The target is a TIGR04348 family glycosyltransferase from a Poribacteria bacterium.

Target sequence: MKHNPVVDQKSAQSRKICMVTPAPAYSRKGNRVTALRWARILRQLGHQVVIQQSYQKLKCDLMIALHARRSHESMVHFRRQHANLPLILALTGTDLYGDIHTDKSAQLSLEMADIFVLLQPEGMNQLPSSMHHKAEVIYQSVTPPPGQFQPKRGLFEI

Starting minibinder: SPAEEKRRVYEGLSETEQEIQQLAYVVFRAQFEKDIREAGLPINPDDLIRAFLPYFAGYMKREAAQ

Predicted structure:
């Protein structure tokens, strides 16, 4: 009676992702390009991705926030709605090399996030050594992603 | 060693394939750490990374073979 067939459900791998890319895309070309590219990849991997300029209190499984300072309020609201859901923070430019050294909101965002994403390994030098364990580097390719991806078995089905 | 072989496979992927794998891993890691926190298990992030990198390389080898 203890054996549960729920283990076989493939839909358990699909996640609803709230992605926050703050401030007008025309003034933040790099962050907007990153958000759109990652959303395309994640959708092709089978996830649902909602891109917002600020968190609109949608129910979702995790948040990817871009820019530590500009996304801080969205991260606060997400934590208030979902205290234990995953919160990924991408440190993509002016926040990493500037704001996290001088701005309290950016610094609090570092403490609030579960995982940081850096676009180059040199960005690690901007983080306190105690936070290096939270950082992952994702190299941003200039080549468009392939048109189709199939769900990866094994690693993503754990 | 299996870990070294899987690392070699990952390093042989194109930049686009590596980006896809890295993003997929970050999302997986975030969800897995949530599950561990809900279960109350202490987890060392470095041990987690070391455990999954060889697995990623092997998985991507099967996809790249097509």
């Amino acid at each position: 009676m203890k054996h549960n067939p729920v283990v076989d459900q493939k839909s358990a791998q699909s996640r609803k992702i709230c992605m926050v890319t703050p401030a007008p895309a025309y003034s933040r070309k790099g962050n907007r390009v990153t958000a759109l590219r990652w959303a395309r990849i994640l959708r092709q991997l089978g996830h649902q991705v909602v891109i917002q300029q600020s968190y609109q209190k949608l129910k979702c499984d995790l948040m990817i926030a871009l820019h530590a300072r500009r996304s801080h309020e969205s991260m606060v609201h997400f934590r208030r709605q979902h205290a234990n859901l995953p919160l990924i923070l991408a440190l993509t430019g002016t926040d990493l090399y500037g704001d996290i050294h001088t701005d309290k909101s950016a610094q609090l965002s570092l403490e609030m996030a579960d995982i940081f994403v850096l676009l180059q390994p040199e960005g690690m030098n901007q983080l306190p050594s105690s936070m290096h364990h939270k950082a992952e580097v994702i190299y941003q390719s200039v080549t468009p992603p392939p048109g189709q991806f199939q769900p990866k078995r094994g690693l993503f089905e754990i | 060693s299996p870990a070294e072989e899987k690392r070699r496979v990952y390093e042989g992927l194109s930049e686009t394939e590596q980006e896809i794998q890295q993003l997929a891993y970050v999302v997986f890691r975030a969800q897995f750490e949530k599950d561990i926190r809900e279960a109350g298990l202490p987890i060392n992030p470095d041990d987690l990374i070391r455990a999954f990198l060889p697995y990623f390389a092997g998985y991507m080898k099967r996809e790249a073979a097509q």

All structures and effects of sequence changes described here are computed predictions, not measurements.

The first variant combines K6R, Q22R and Q31V, with a positive predicted effect, and becomes the best design so far. On binder helix 2, Arg22 trades glutamine's hydrogen bond to the target Tyr139 backbone for a salt bridge with target Glu136. Val31 keeps the contact with target Arg15, and Arg6 grazes target Leu155. The charge pairing may help, but the binder also moves, and no change is isolated.

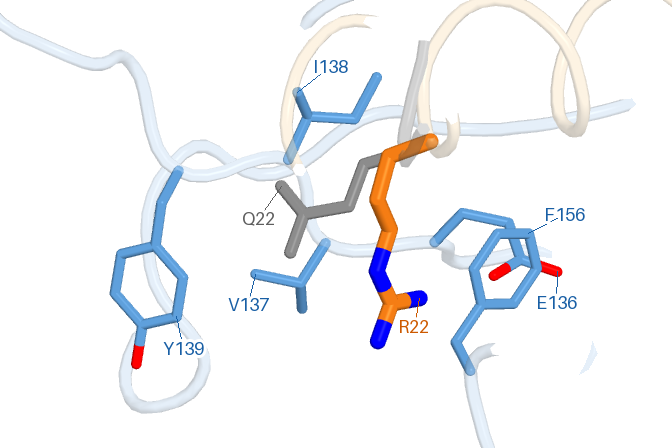
Q22R is shown near target Glu136, Ile138 and Tyr139, with the old side chain gray, the new one orange and target residues blue. These views use one predicted model apiece and draw its polar contacts as dashes; some don't hold up in repeat predictions, and the text doesn't count them.

F32L, E38D and E63D together have a neutral predicted effect and are not kept. Binder position 32 has no stable partner either way, Asp38 still brushes target Asn84, and the shorter Asp63 loses faint contacts with target Gln44 and Gln148 as the binder repositions.

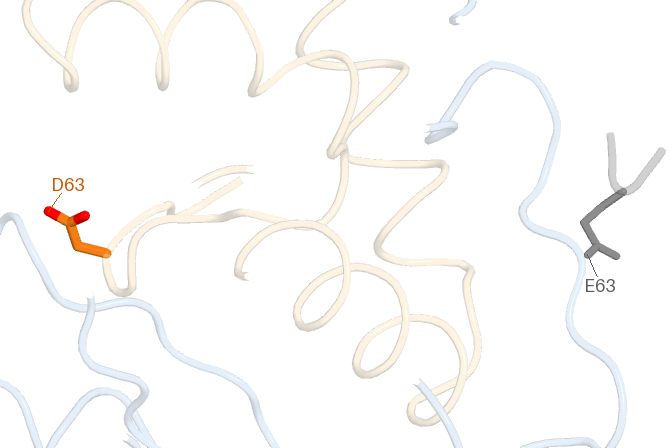
E63D is shown with the old binder superimposed on the new pose and no target residue close enough to draw.

For I36A, the predicted effect is positive, and the change is carried forward. This helix 2 position exchanges a marginal contact with target Val6 for one with Val7. Binder Phe28 and Val31 now meet target Ser11, and Ala30 meets target Pro86, while Lys34 leaves both target Arg79, a like charge, and Asp114, a salt-bridge partner. The smaller side chain may let the helix settle more closely.

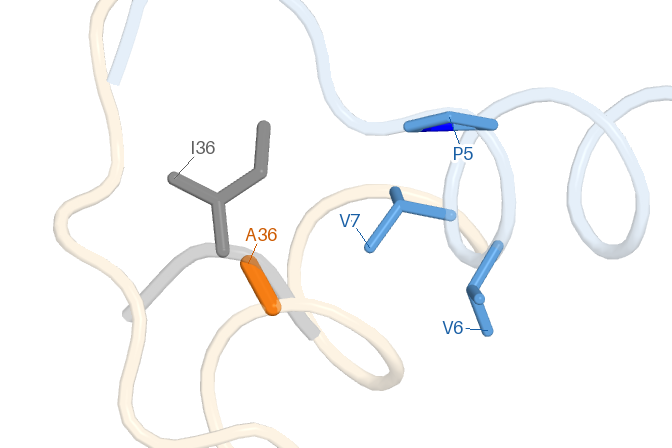
I36A is shown with target Pro5, Val6 and Val7.

Combining L41R, I49V and E63Q is neutral in the prediction, so the I36A design stays. Arg41 in the binder loop loses leucine's contact with target Asn4. On helix 3, Val49 gives up target Ile158 and only skims Phe156, while Gln63 lightly meets target Gln44. The lost contacts appear dispensable.

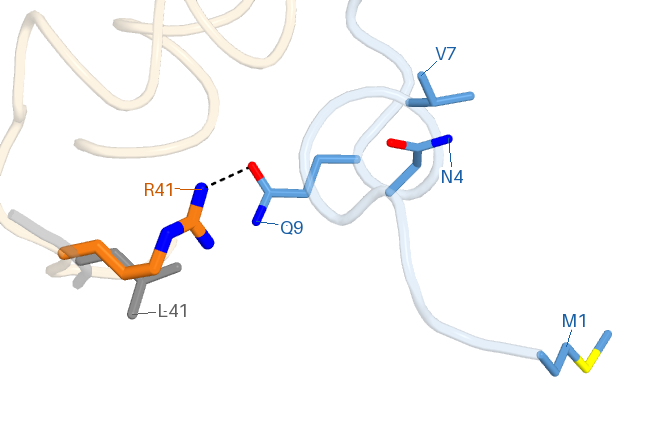
L41R is shown with target Met1, Asn4, Val7 and Gln9.

A39E has no appreciable predicted effect and is set aside. The helix 2 alanine has no lasting contact, and glutamate only just reaches target Val7, which offers its charge no partner.

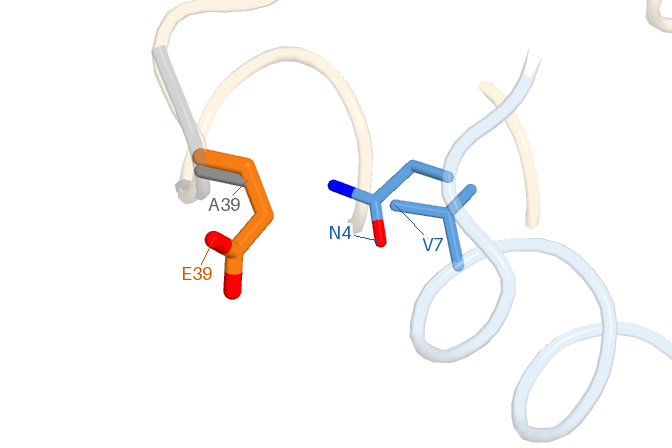
A39E is shown with target Asn4 and Val7.

With I49M, the predicted effect is neutral, and isoleucine stays. Binder Ile49 rests against target Ile158, whereas the more flexible methionine holds no contact, suggesting that this pairing contributes little.

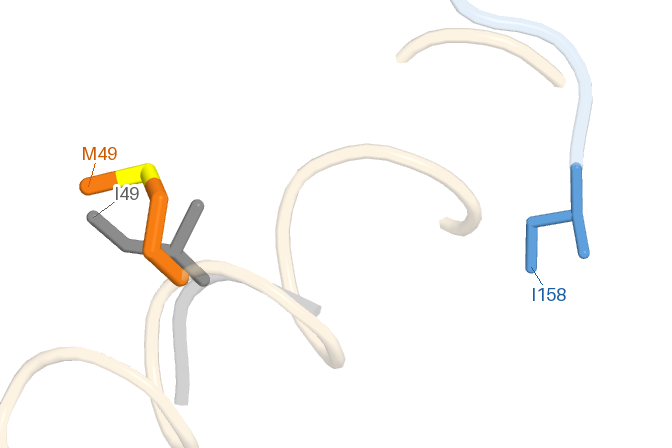
I49M is shown with target Ile158.

R50T leaves the prediction essentially unchanged and is not adopted. The helix 3 arginine has no consistent partner; threonine lies against target His3, near the chain's beginning, without evident benefit.

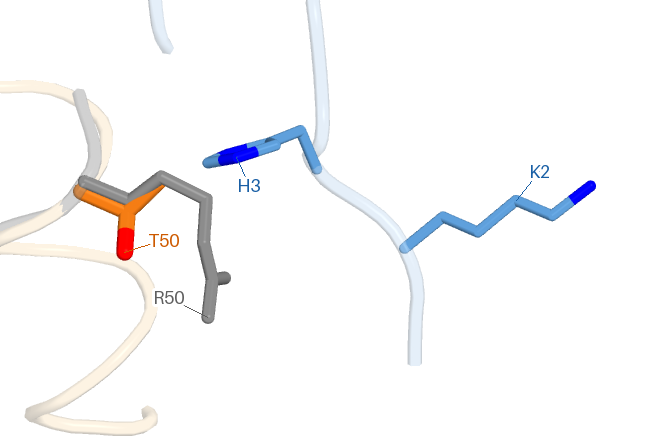
R50T is shown with target Lys2 and His3.

The predicted effect of A30F is strongly negative, and it is discarded. Binder Ala30 fits against the nonpolar target residues Pro86 and Ile88. Phenylalanine also reaches target Leu87, Asp114 and Ile115, but its helix 2 neighbours lose ground: Tyr25 leaves target Glu136, Val26 leaves target Val117, and Arg29 loses its hydrogen bond to the target His133 backbone. The ring probably props the helix away from the surface, at a cost that new salt bridges from binder Arg22 and Asp35 do not offset.

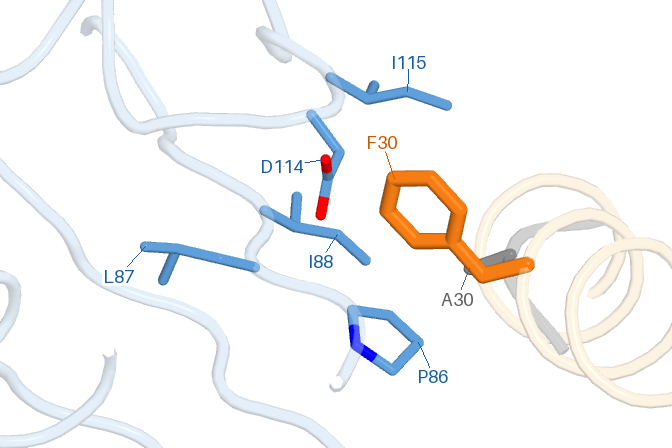
A30F is shown with target Pro86, Leu87, Ile88, Asp114 and Ile115.

A variant carrying R6M, E19A and P42E is predicted to be neutral and is not retained. Binder Glu19 forms a salt bridge with target Arg37 and hydrogen bonds with Ser141; alanine keeps only a slight contact with Arg37. Binder Met6 gains target Phe156, and position 42 stays unengaged. The binder adopts a different placement, so new contacts may mask the loss.

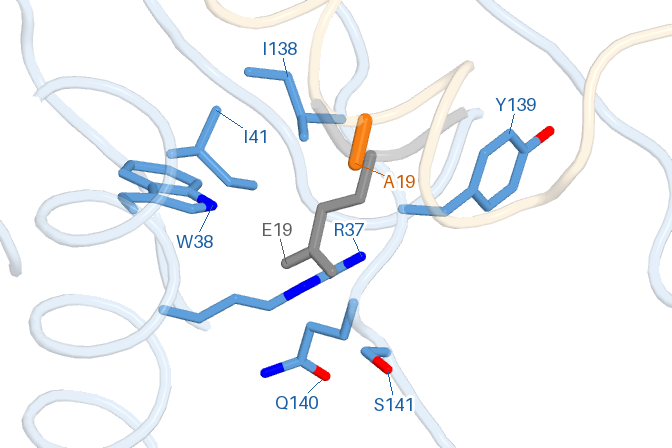
E19A is shown with target residues including Arg37, Ile41, Gln140 and Ser141.

R29Y, A30L and L41Y have a large negative predicted effect, and all are dropped. Binder Tyr29 loses arginine's salt bridge to target Glu136 and hydrogen bond to the His133 backbone. Leu30 adds target Ile115, while Tyr41 moves from target Asn4 to Pro5. Binder Tyr25 and Val26 lose the same contacts as with A30F, which suggests crowding at position 30, although the loss of Arg29 may matter too.

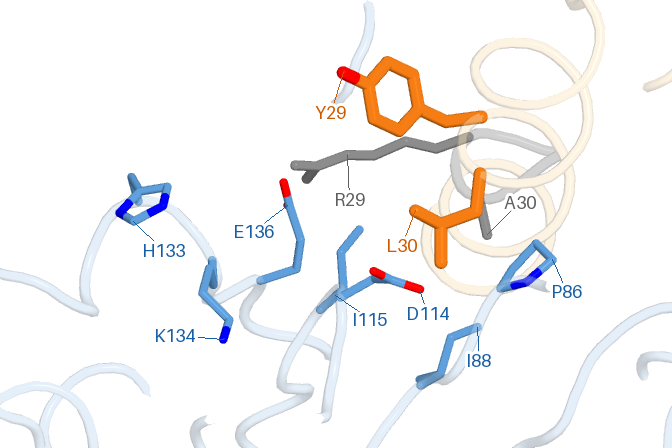
A30L and R29Y are shown with target residues including Pro86, Ile88, Ile115, His133 and Glu136.

For T16E, Q21F and E63Q, the predicted effect is positive, making this the best design so far. On binder helix 2, the longer Glu16 lies against target Ser141, which threonine only grazes, while position 21 remains without a stable partner. Gln63 brushes target Gln44, as it does in an earlier neutral variant. Better reach at position 16 is a plausible explanation, but it is not tested alone.

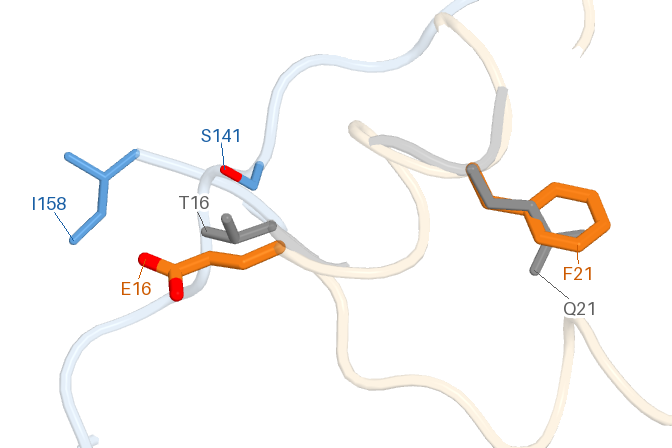
T16E and Q21F are shown with target Ser141 and Ile158.

Introducing I20K, F28I and F32S gives a strongly negative predicted effect, and none is kept. Binder Lys20 gains a hydrogen bond to target Gln44 but brings a charge beside the nonpolar Ile41 and Leu45. Ile28 meets target Lys10 and Ser11 in place of Ser11 and Ala12. Binder Phe32, by now engaged with target Val7 and Ser11, gives way to a serine that scarcely reaches Lys10. The binder moves, and both the added charge and the lost aromatic surfaces could be responsible.

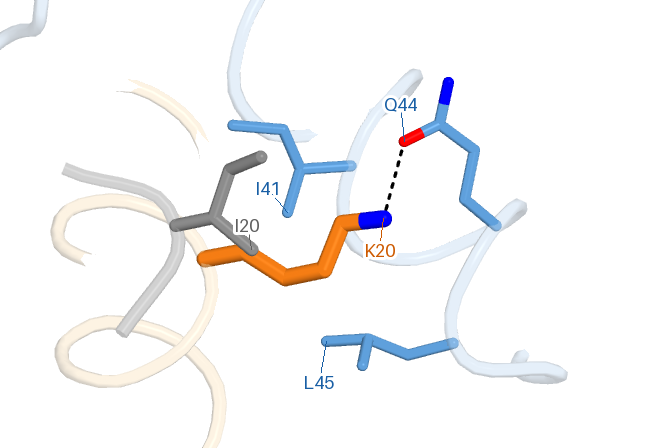
I20K is shown with target Ile41, Gln44 and Leu45.

The reversion V31Q is neutral in predicted effect, so valine remains. Both binder side chains contact target Ser11 and Arg15. Valine thus seems unnecessary in this background, which argues against crediting it for the first variant's gain.

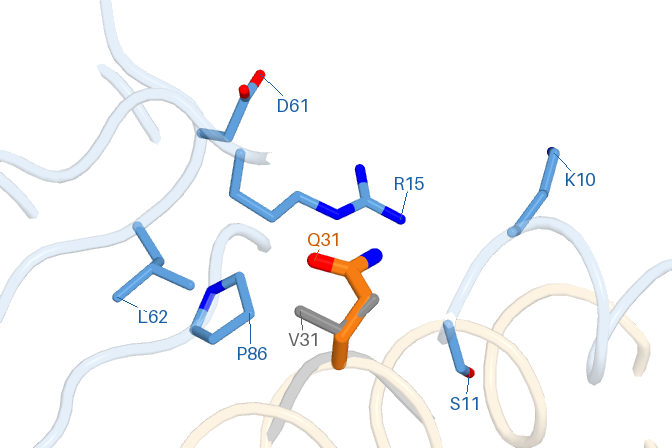
V31Q is shown with target residues including Ser11, Arg15 and Pro86.

E19Y, R22D and A51I produce no clear predicted change and are not carried forward. Binder Tyr19 replaces the salt bridge to target Arg37 and hydrogen bonds to Ser141 with hydrogen bonds to Trp38 and Gln140. Asp22 keeps target Ile138 but loses Tyr139 and the hydrogen bond that arginine now makes to the Val137 backbone. Ile51 meets target Asp8 more fully than alanine. Gains and losses may cancel.

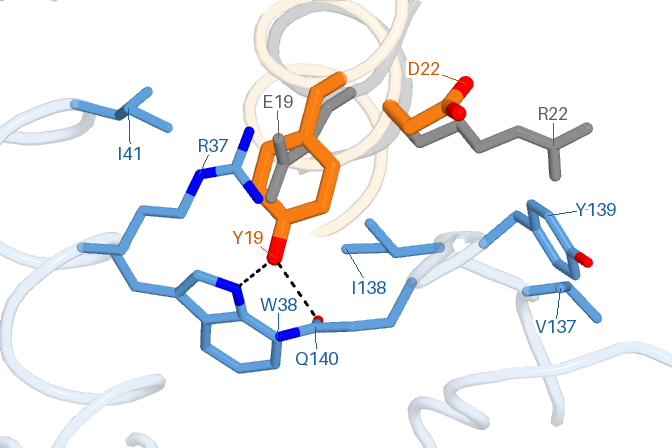
E19Y and R22D are shown with target residues including Arg37, Trp38, Val137, Ile138 and Gln140.

With V26Y, F28Y and A30F, the predicted effect is sharply negative, and the variant is rejected. Binder Val26 sits among target Ile88, Val117, Glu136 and Ile138; tyrosine hydrogen-bonds to Glu136 but loses Ile88 and Val117. Tyr28 loses target Ala12, Phe30 trades target Pro86 for Ile115, and the binder is displaced. Because A30F is already harmful alone, the cost of either tyrosine is uncertain.

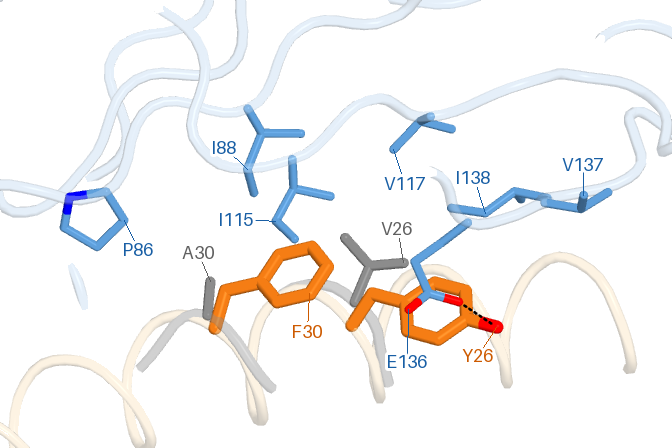
V26Y and A30F are shown with target residues including Ile88, Ile115, Val117, Glu136 and Ile138.

I20L, E38D and Y59F are together neutral in the prediction and are left out. Binder Leu20 preserves the nonpolar contacts with target Ile41 and Leu45, and Asp38 loses only a faint contact with target Asn84. Phe59 stays against target Gln44 and Leu45 without tyrosine's hydrogen bond to Gln44, suggesting that the hydroxyl is expendable.

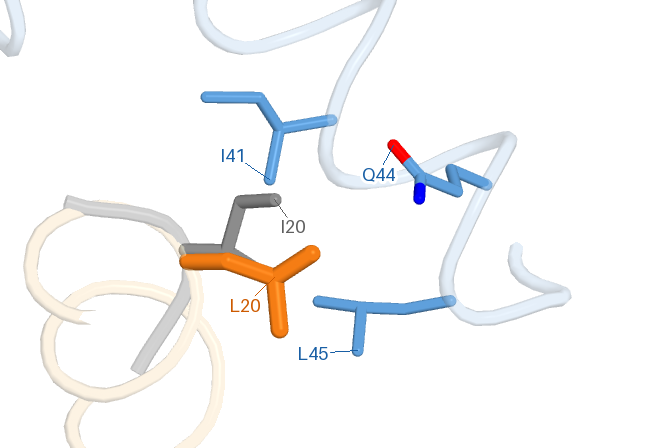
I20L is shown with target Ile41, Gln44 and Leu45.

The best design overall carries K6R, T16E, Q21F, Q22R, Q31V, I36A and E63Q. Their combined predicted effect relative to the start is strongly positive, and the interface is modelled with confidence.

Final sequence: SPAEERRRVYEGLSEEEQEIFRLAYVVFRAVFEKDAREAGLPINPDDLIRAFLPYFAGYMKRQAAQ

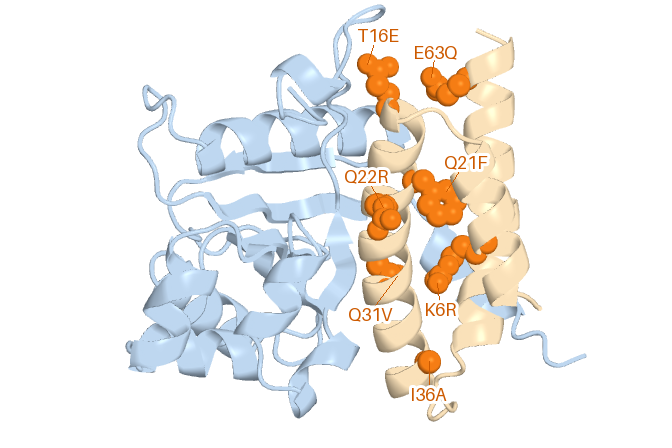
The final complex is shown with the target pale blue, the binder pale orange and side chains that differ from the start as orange spheres.

For this target, the predictions favor an interface carried by a nonpolar face of binder helix 2. That means isoleucine or leucine at position 20 against target Ile41 and Leu45, Leu23 against target Trp38, Ile41, Leu42 and Ile138, and a compact Val26 against target Ile88 and Val117, although Leu23 is never varied. Single changes give the clearest support to small residues: alanine over phenylalanine at binder position 30, and over isoleucine at 36.

Around this core, the favored design pairs Arg29 with target Glu136, sets Phe28 and Phe32 beside target Ser11, and runs Glu16, Glu19 and Arg22 along target Val137 to Ser141. Evidence for these comes from combined changes, and binder positions 19 and 22 accept alternatives in those combinations. The predictions chiefly disfavor bulk at position 30, even when it adds contacts. With less certainty, they also disfavor a charge at 20, replacing Arg29, and removing the rings at 28 and 32.